# Substitutions in a minibinder against the ferric uptake regulation protein

The starting design was an 81-residue minibinder directed at the ferric uptake regulation protein from Actinomycetota.

Target: MAETWQQELRAKGYRVTPQRQLVLEAVTNLEHATPEEICTEVQRTAQGVNISTIYRTLELLEELGLVKHAHLGHGPPNYHLAIEAEHIHLVCRGCGRAEDADPAAAAGLADALRERSGFETDVHHLTVYGRCKACQGA

Starting design: DRAYEIVERFKEAFEQAVRENPHSNQEIVTAFLRVFDAFADELEAEGIDEDEIDELFIFFLRILLRFLRRNQRRRLARRRQ

The binder rested its second and third helices on a largely helical target surface. Binder Val29, Leu33, Phe36 and Phe57 covered the stretch from target Arg20 to Thr28, while binder Leu61, Leu64 and Leu65 gathered around target Leu66. Acidic binder residues formed salt bridges with target Arg10, Arg15 and Arg20.

All structures and binding effects described here were computed, not measured. Each design was made from the best so far, the incumbent, and compared with it. Residues below are the binder's unless marked as the target's.

## Asn21Gly and Asn25Ala

Asn21, in a loop, had no stable target contact, and Asn25 in helix 2 lay against target Ile83. The pair was expected to strengthen the complex and became the incumbent. Ala25 kept that contact, and Val29 gained target Leu81. Alanine may have favored the helix, and glycine the preceding turn.

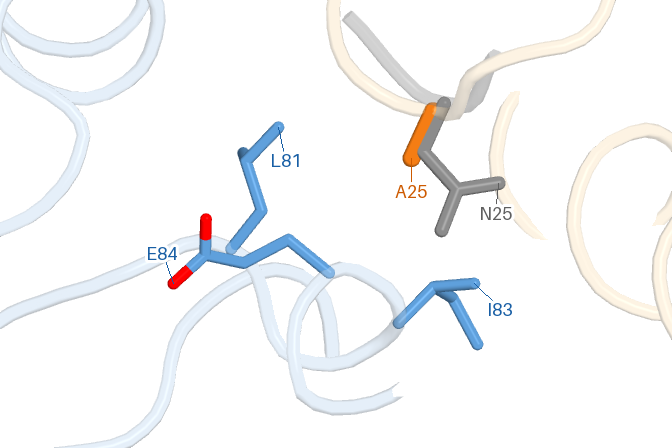
Asn25Ala near target Leu81, Ile83 and Glu84, with the old side chain gray, the new one orange and target residues blue. The close-ups each come from a single predicted structure, whose polar contacts are dashed; the text goes by what most predictions agree on, which may be fewer bonds.

## Val29Ile and Glu50Lys

Val29 sat against target Leu24, Thr28 and Leu81, whereas Glu50 had no persistent partner. The change hurt predicted binding. Ile29 found no new neighbors, and Lys50 only grazed target Arg10. Positive charge near that arginine may have been unfavorable.

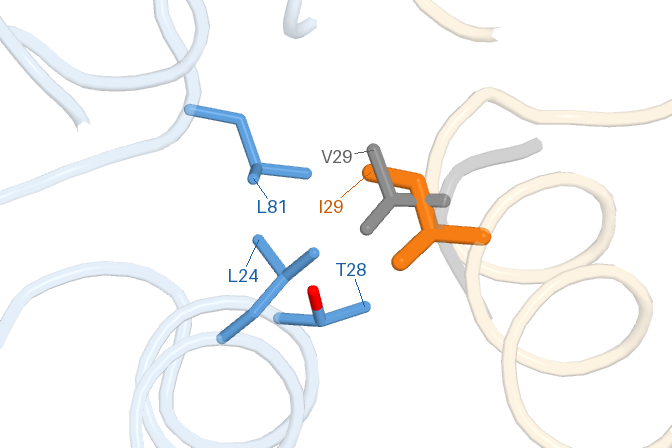
Val29Ile beside target Leu24, Thr28 and Leu81.

## Ala40Asp and Leu61Met

Ala40 touched target Arg15, and Leu61 met target Leu64 and Leu66. The variant's modelled binding was judged far worse. Asp40 formed a salt bridge with target Arg15 and Met61 additionally reached target Leu24 and Leu61, but the binder shifted, suggesting that these gains came at the expense of overall fit.

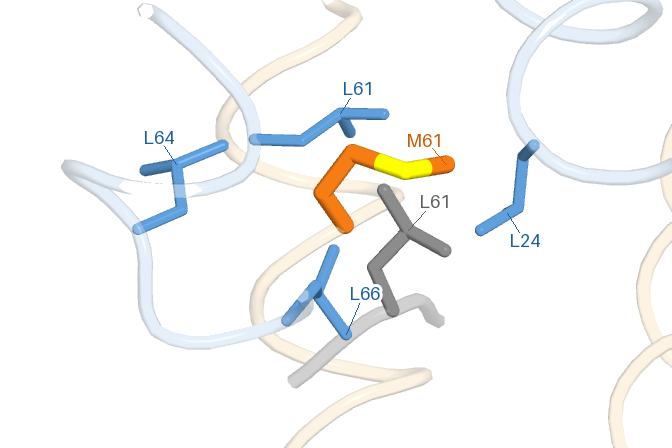
Leu61Met among target Leu24, Leu61, Leu64 and Leu66.

## Thr30Gln and Asp41Lys

Thr30 skimmed target Thr28 and Asn29, and Asp41 formed a salt bridge with target Arg15. These substitutions were expected to strengthen the complex and were carried forward. The longer Gln30 hydrogen-bonded to target Asn29. Lys41 lay against target Arg15, whose salt bridge passed to Glu44, so the net gain may have been one hydrogen bond.

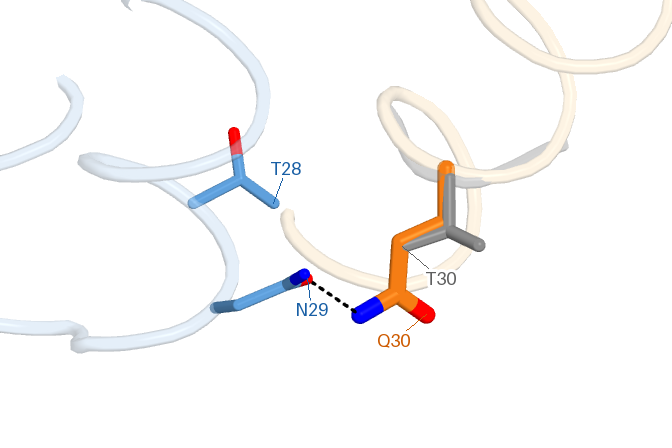
Thr30Gln beside target Thr28 and Asn29.

## Asp54Glu and Gln72Val

In helix 3, Asp54 both lay against target Arg20 and paired with its charge, while Gln72 touched target Ile83. The change hurt predicted binding. Val72 kept its contact and Glu54 the salt bridge, but positions 54 and 58 no longer packed against the arginine. The longer acid may have loosened that fit.

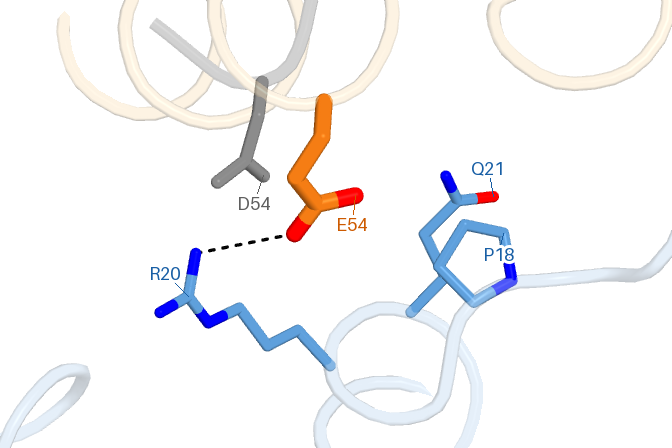
Asp54Glu near target Pro18, Arg20 and Gln21.

## Ala25Gln and Leu65Tyr

Ala25 now touched target Glu84, and Leu65 covered target Gly65 and Leu66. Modelled binding was judged worse than the incumbent's. Gln25 hydrogen-bonded to the backbone of target Ile83 and Glu84, and Tyr65 added target Ile83. Leu33, however, lost target Leu24, so the extra bulk may have disturbed packing elsewhere.

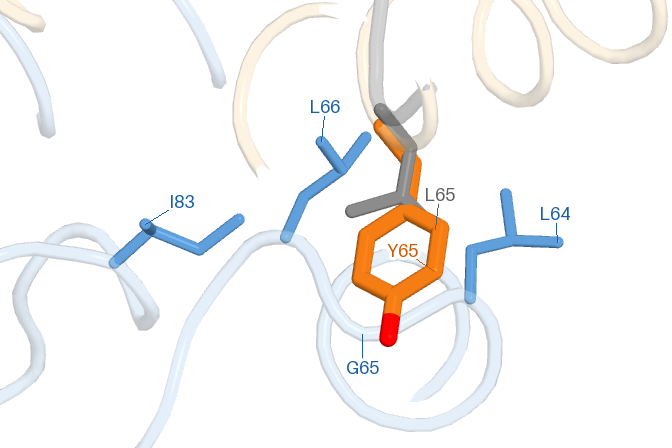
Leu65Tyr with target Leu64, Gly65, Leu66 and Ile83.

## Val29Thr and Arg62Tyr

Val29 contacted target Leu24, Thr28 and Leu81, while Arg62 only brushed target Leu64. The pair was expected to weaken the complex greatly. Thr29 lost target Leu81, Tyr62 settled against target Leu64, and Leu65 lost target Gly65. These modest differences did not explain so large a drop.

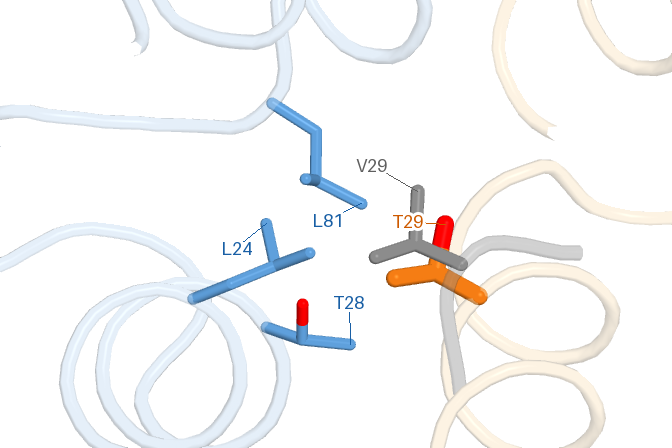
Val29Thr beside target Leu24, Thr28 and Leu81.

## Leu33Ala, Phe36Met and Arg62Asn

Leu33 rested on target Leu24 and Glu25, Phe36 on target Gln21, and Arg62 lightly on target Leu64. The change severely hurt predicted binding. The binder moved, Ala33 lost target Leu24, and the Gln30 hydrogen bond disappeared. Met36 added target Thr17, and Asn62 remained marginal. Shrinking two central hydrophobic side chains probably undermined helix 2's footing.

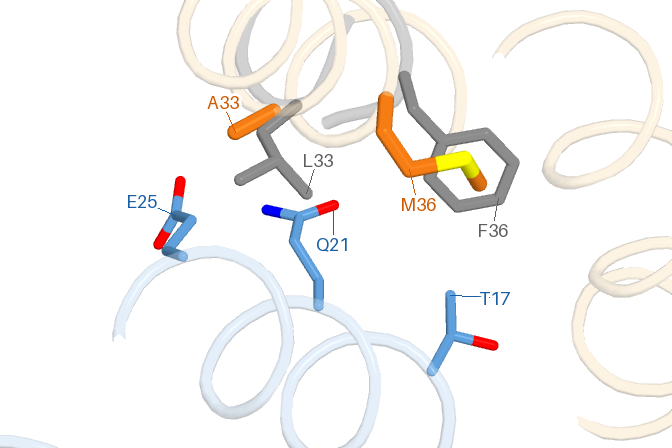
Leu33Ala and Phe36Met near target Thr17, Gln21 and Glu25.

## Leu33Ala and Leu61Phe

Leu33 lay on target Leu24 and Glu25, and Leu61 on target Leu64 and Leu66. This variant's modelled binding was judged far worse. In a shifted pose, Ala33 retained only target Glu25, and Phe61 exchanged its partners for target Leu24 and Leu81. The ring apparently could not make up for the two leucines.

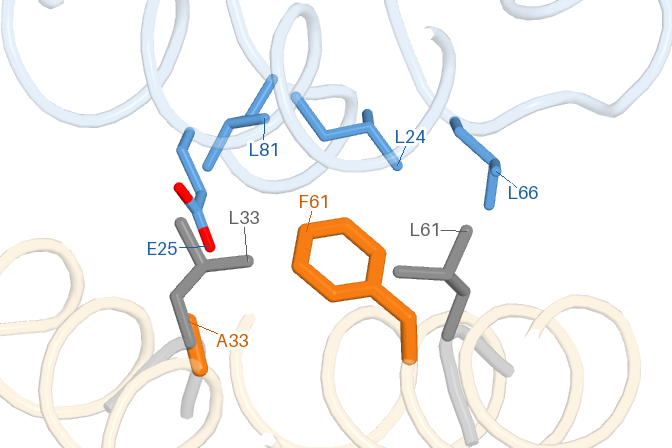
Leu61Phe and Leu33Ala with target Leu24, Glu25, Leu66 and Leu81.

## Phe36Tyr, Ala40Thr and Phe57Pro

Phe36 touched target Gln21, Ala40 target Arg15, and Phe57 target Arg20 and Gln21. The set was expected to weaken the complex. The binder repositioned, with Tyr36 hydrogen-bonding to the backbone of target Val16, Thr40 losing contact, and Pro57 meeting target Tyr14 and Arg15. Proline removed an aromatic contact and may have distorted helix 3.

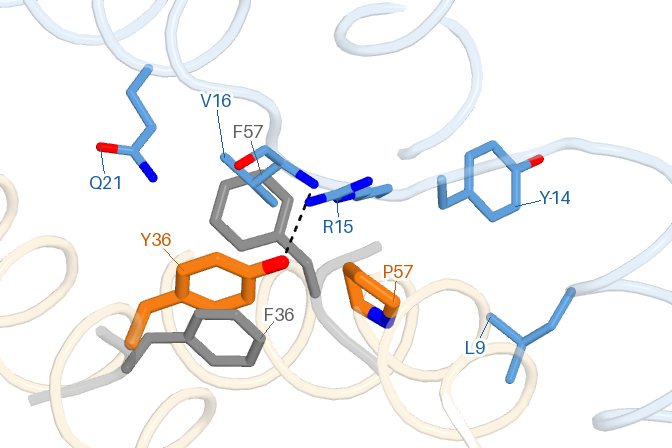
Phe57Pro and Phe36Tyr near target Tyr14, Arg15, Val16 and Gln21.

## Gln26Lys, Asp37Ser and Ala40Tyr

Gln26 lay against target Thr28, Asp37 formed a salt bridge with target Arg15, and Ala40 touched the same arginine. The change helped predicted binding, giving a new incumbent. Lys26 added a salt bridge to target Glu31, Ser37 hydrogen-bonded to target Gln21, and Tyr40 covered target Thr17 and Pro18. Glu50 also gained hydrogen bonds to target Thr17. Charge pairing and fuller coverage plausibly both contributed.

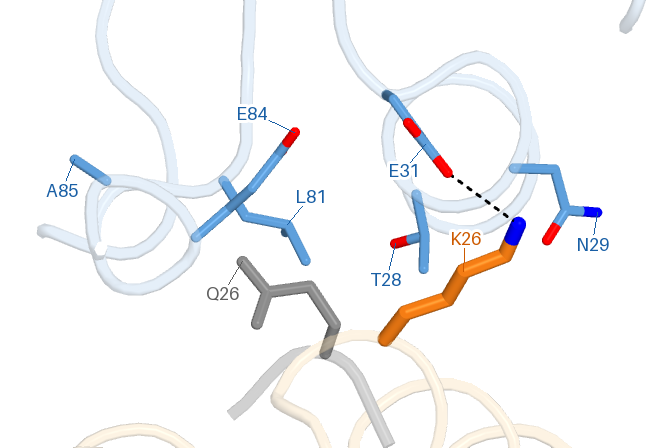
Gln26Lys near target Thr28, Asn29 and Glu31.

## Ile53Phe and Arg75Val

Ile53 packed against target Thr17, and Arg75 grazed target Glu86. Modelled binding was judged worse than the incumbent's. Val75 had no stable contact, Phe53 only skimmed target Arg15 and Thr17, and Glu50 lost its hydrogen bonds. The ring may have been too bulky for this site.

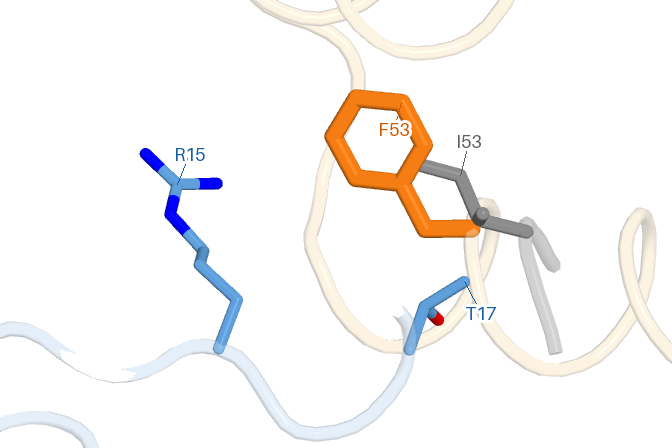
Ile53Phe beside target Arg15 and Thr17.

## Tyr40Gln, Glu50Gln and Ile58Leu

Tyr40 covered target Thr17 and Pro18, Glu50 hydrogen-bonded to that threonine, and Ile58 touched target Leu60 and Leu64. The substitutions were expected to weaken the complex substantially. Gln40 bonded to target Gln21, Gln50 disengaged, and Leu58 turned to target Arg20. Phe36 and Ile53 also left target Thr17, whose uncovering was the likely cost.

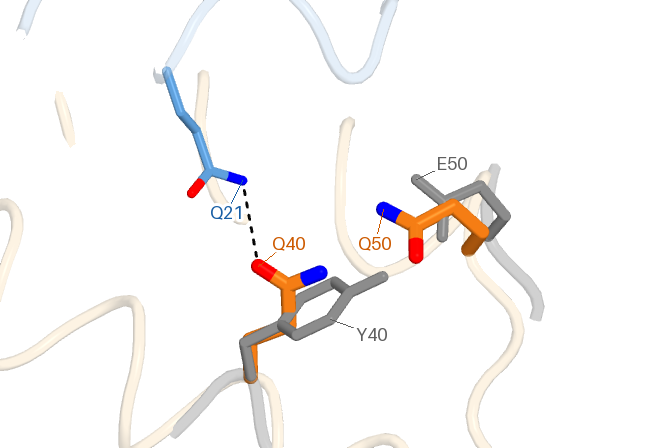
Glu50Gln and Tyr40Gln with target Gln21.

## Val29Thr and Leu65Arg

Val29 met target Leu24, Thr28 and Leu81, and Leu65 met target Gly65 and Leu66. The change was about neutral for predicted binding, and the incumbent stayed. Thr29 again lost target Leu81, while Arg65 kept leucine's contacts and hydrogen-bonded to the backbone of target Leu64. Threonine's tolerance here hinted that Arg62Tyr drove the earlier drop, although the incumbent had since changed.

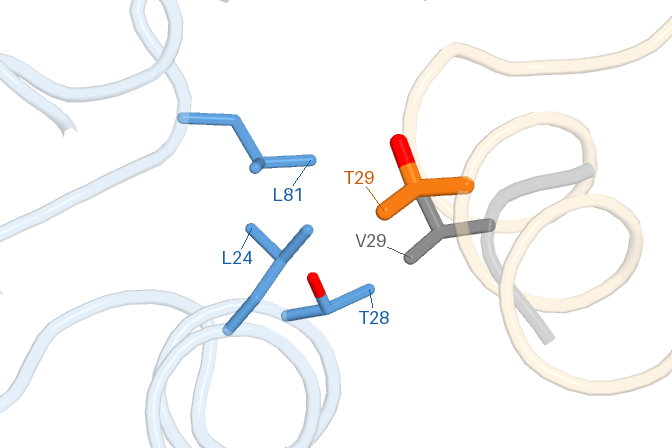
Val29Thr against target Leu24, Thr28 and Leu81.

## Leu65Arg and Leu76Glu

Leu65 covered target Gly65 and Leu66, and Leu76 had no lasting contact. Modelled binding was judged roughly equivalent, so neither substitution was kept. Glu76 stayed clear of the target, and Arg65 repeated its backbone hydrogen bond. Arginine's flexible aliphatic stem probably stood in for leucine.

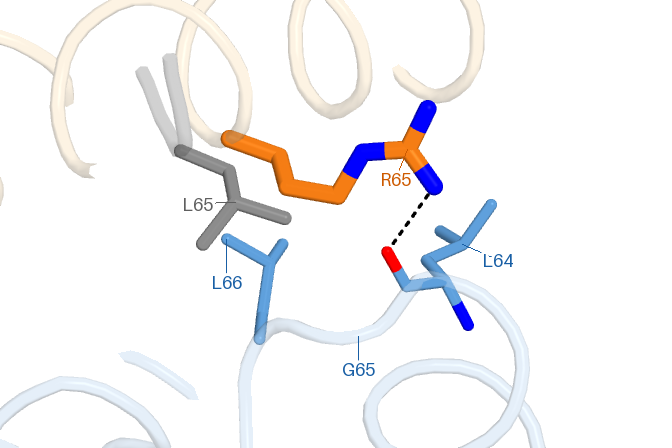
Leu65Arg beside target Leu64, Gly65 and Leu66.

## Phe36Leu, Ser37Thr and Leu61Asn

Phe36 touched target Thr17 and Gln21, Ser37 hydrogen-bonded to that glutamine, and Leu61 contacted target Leu64 and Leu66. The set was expected to weaken the complex sharply. The binder shifted, Leu36 and Glu50 lost target Thr17, and Thr37 lost the hydrogen bond. Asn61 remained against the target leucines, probably a poor setting for a polar amide.

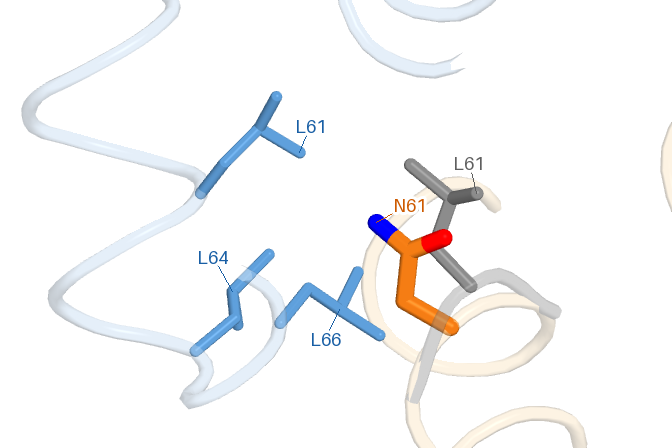
Leu61Asn among target Leu61, Leu64 and Leu66.

## Lys26Gln and Asp54Trp

Lys26 touched target Thr28 and paired with target Glu31, while Asp54 engaged target Thr17 and Arg20. The change badly hurt predicted binding, and the binder could not be placed reliably. Because earlier incumbents had accommodated Gln26, the likelier cause was replacing a small, charge-paired acid with a large ring.

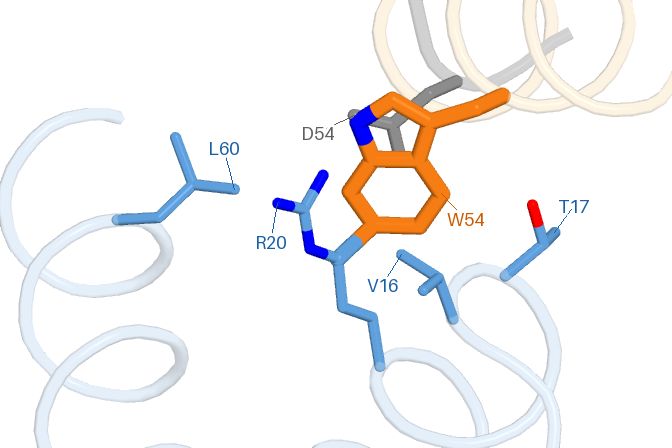
Asp54Trp near target Val16, Thr17, Arg20 and Leu60.

## The final design

The best design carried Asn21Gly, Asn25Ala, Gln26Lys, Thr30Gln, Asp37Ser, Ala40Tyr and Asp41Lys. It was predicted to bind far better than the start, with a confidently modelled interface.

Final design: DRAYEIVERFKEAFEQAVREGPHSAKEIVQAFLRVFSAFYKELEAEGIDEDEIDELFIFFLRILLRFLRRNQRRRLARRRQ

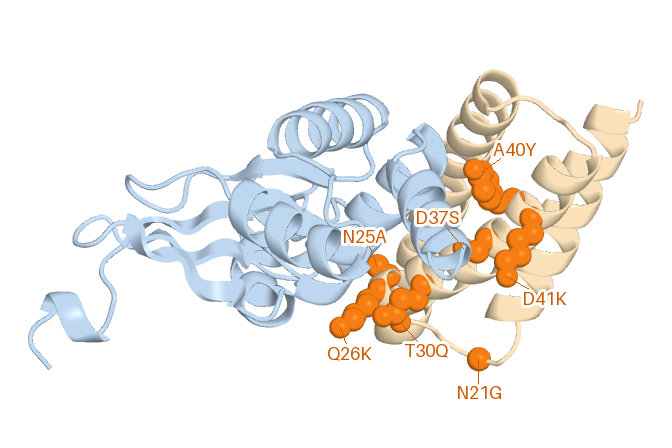
The final complex, with the target pale blue, the binder pale orange and side chains that differ from the start as orange spheres.

## What the predictions favored

Because substitutions came in groups, the preferences at single positions are inferences. The predictions favored a hydrophobic center, with Val29 and Leu33 on target Leu24, Phe36 and Phe57 on target Gln21, and Ile58 and Leu61 on the target's leucine patch at 60, 64 and 66. Around target Thr17 they favored aromatic Tyr40, compact Ile53 and hydrogen bonds from Glu50 and Asp54, the short acid that also paired with target Arg20.

Polar partners completed the interface: Lys26 for target Glu31, Gln30 for target Asn29, Ser37 for target Gln21 and Glu44 for target Arg15. Threonine at 29 and arginine at 65 could be tolerated, without predicted gain.

Designs fared worse when they shrank Leu33, replaced Phe36 or Leu61, put proline at 57, removed the acid at 50, or enlarged 53 or 54. New contacts did not compensate in any design whose pose shifted.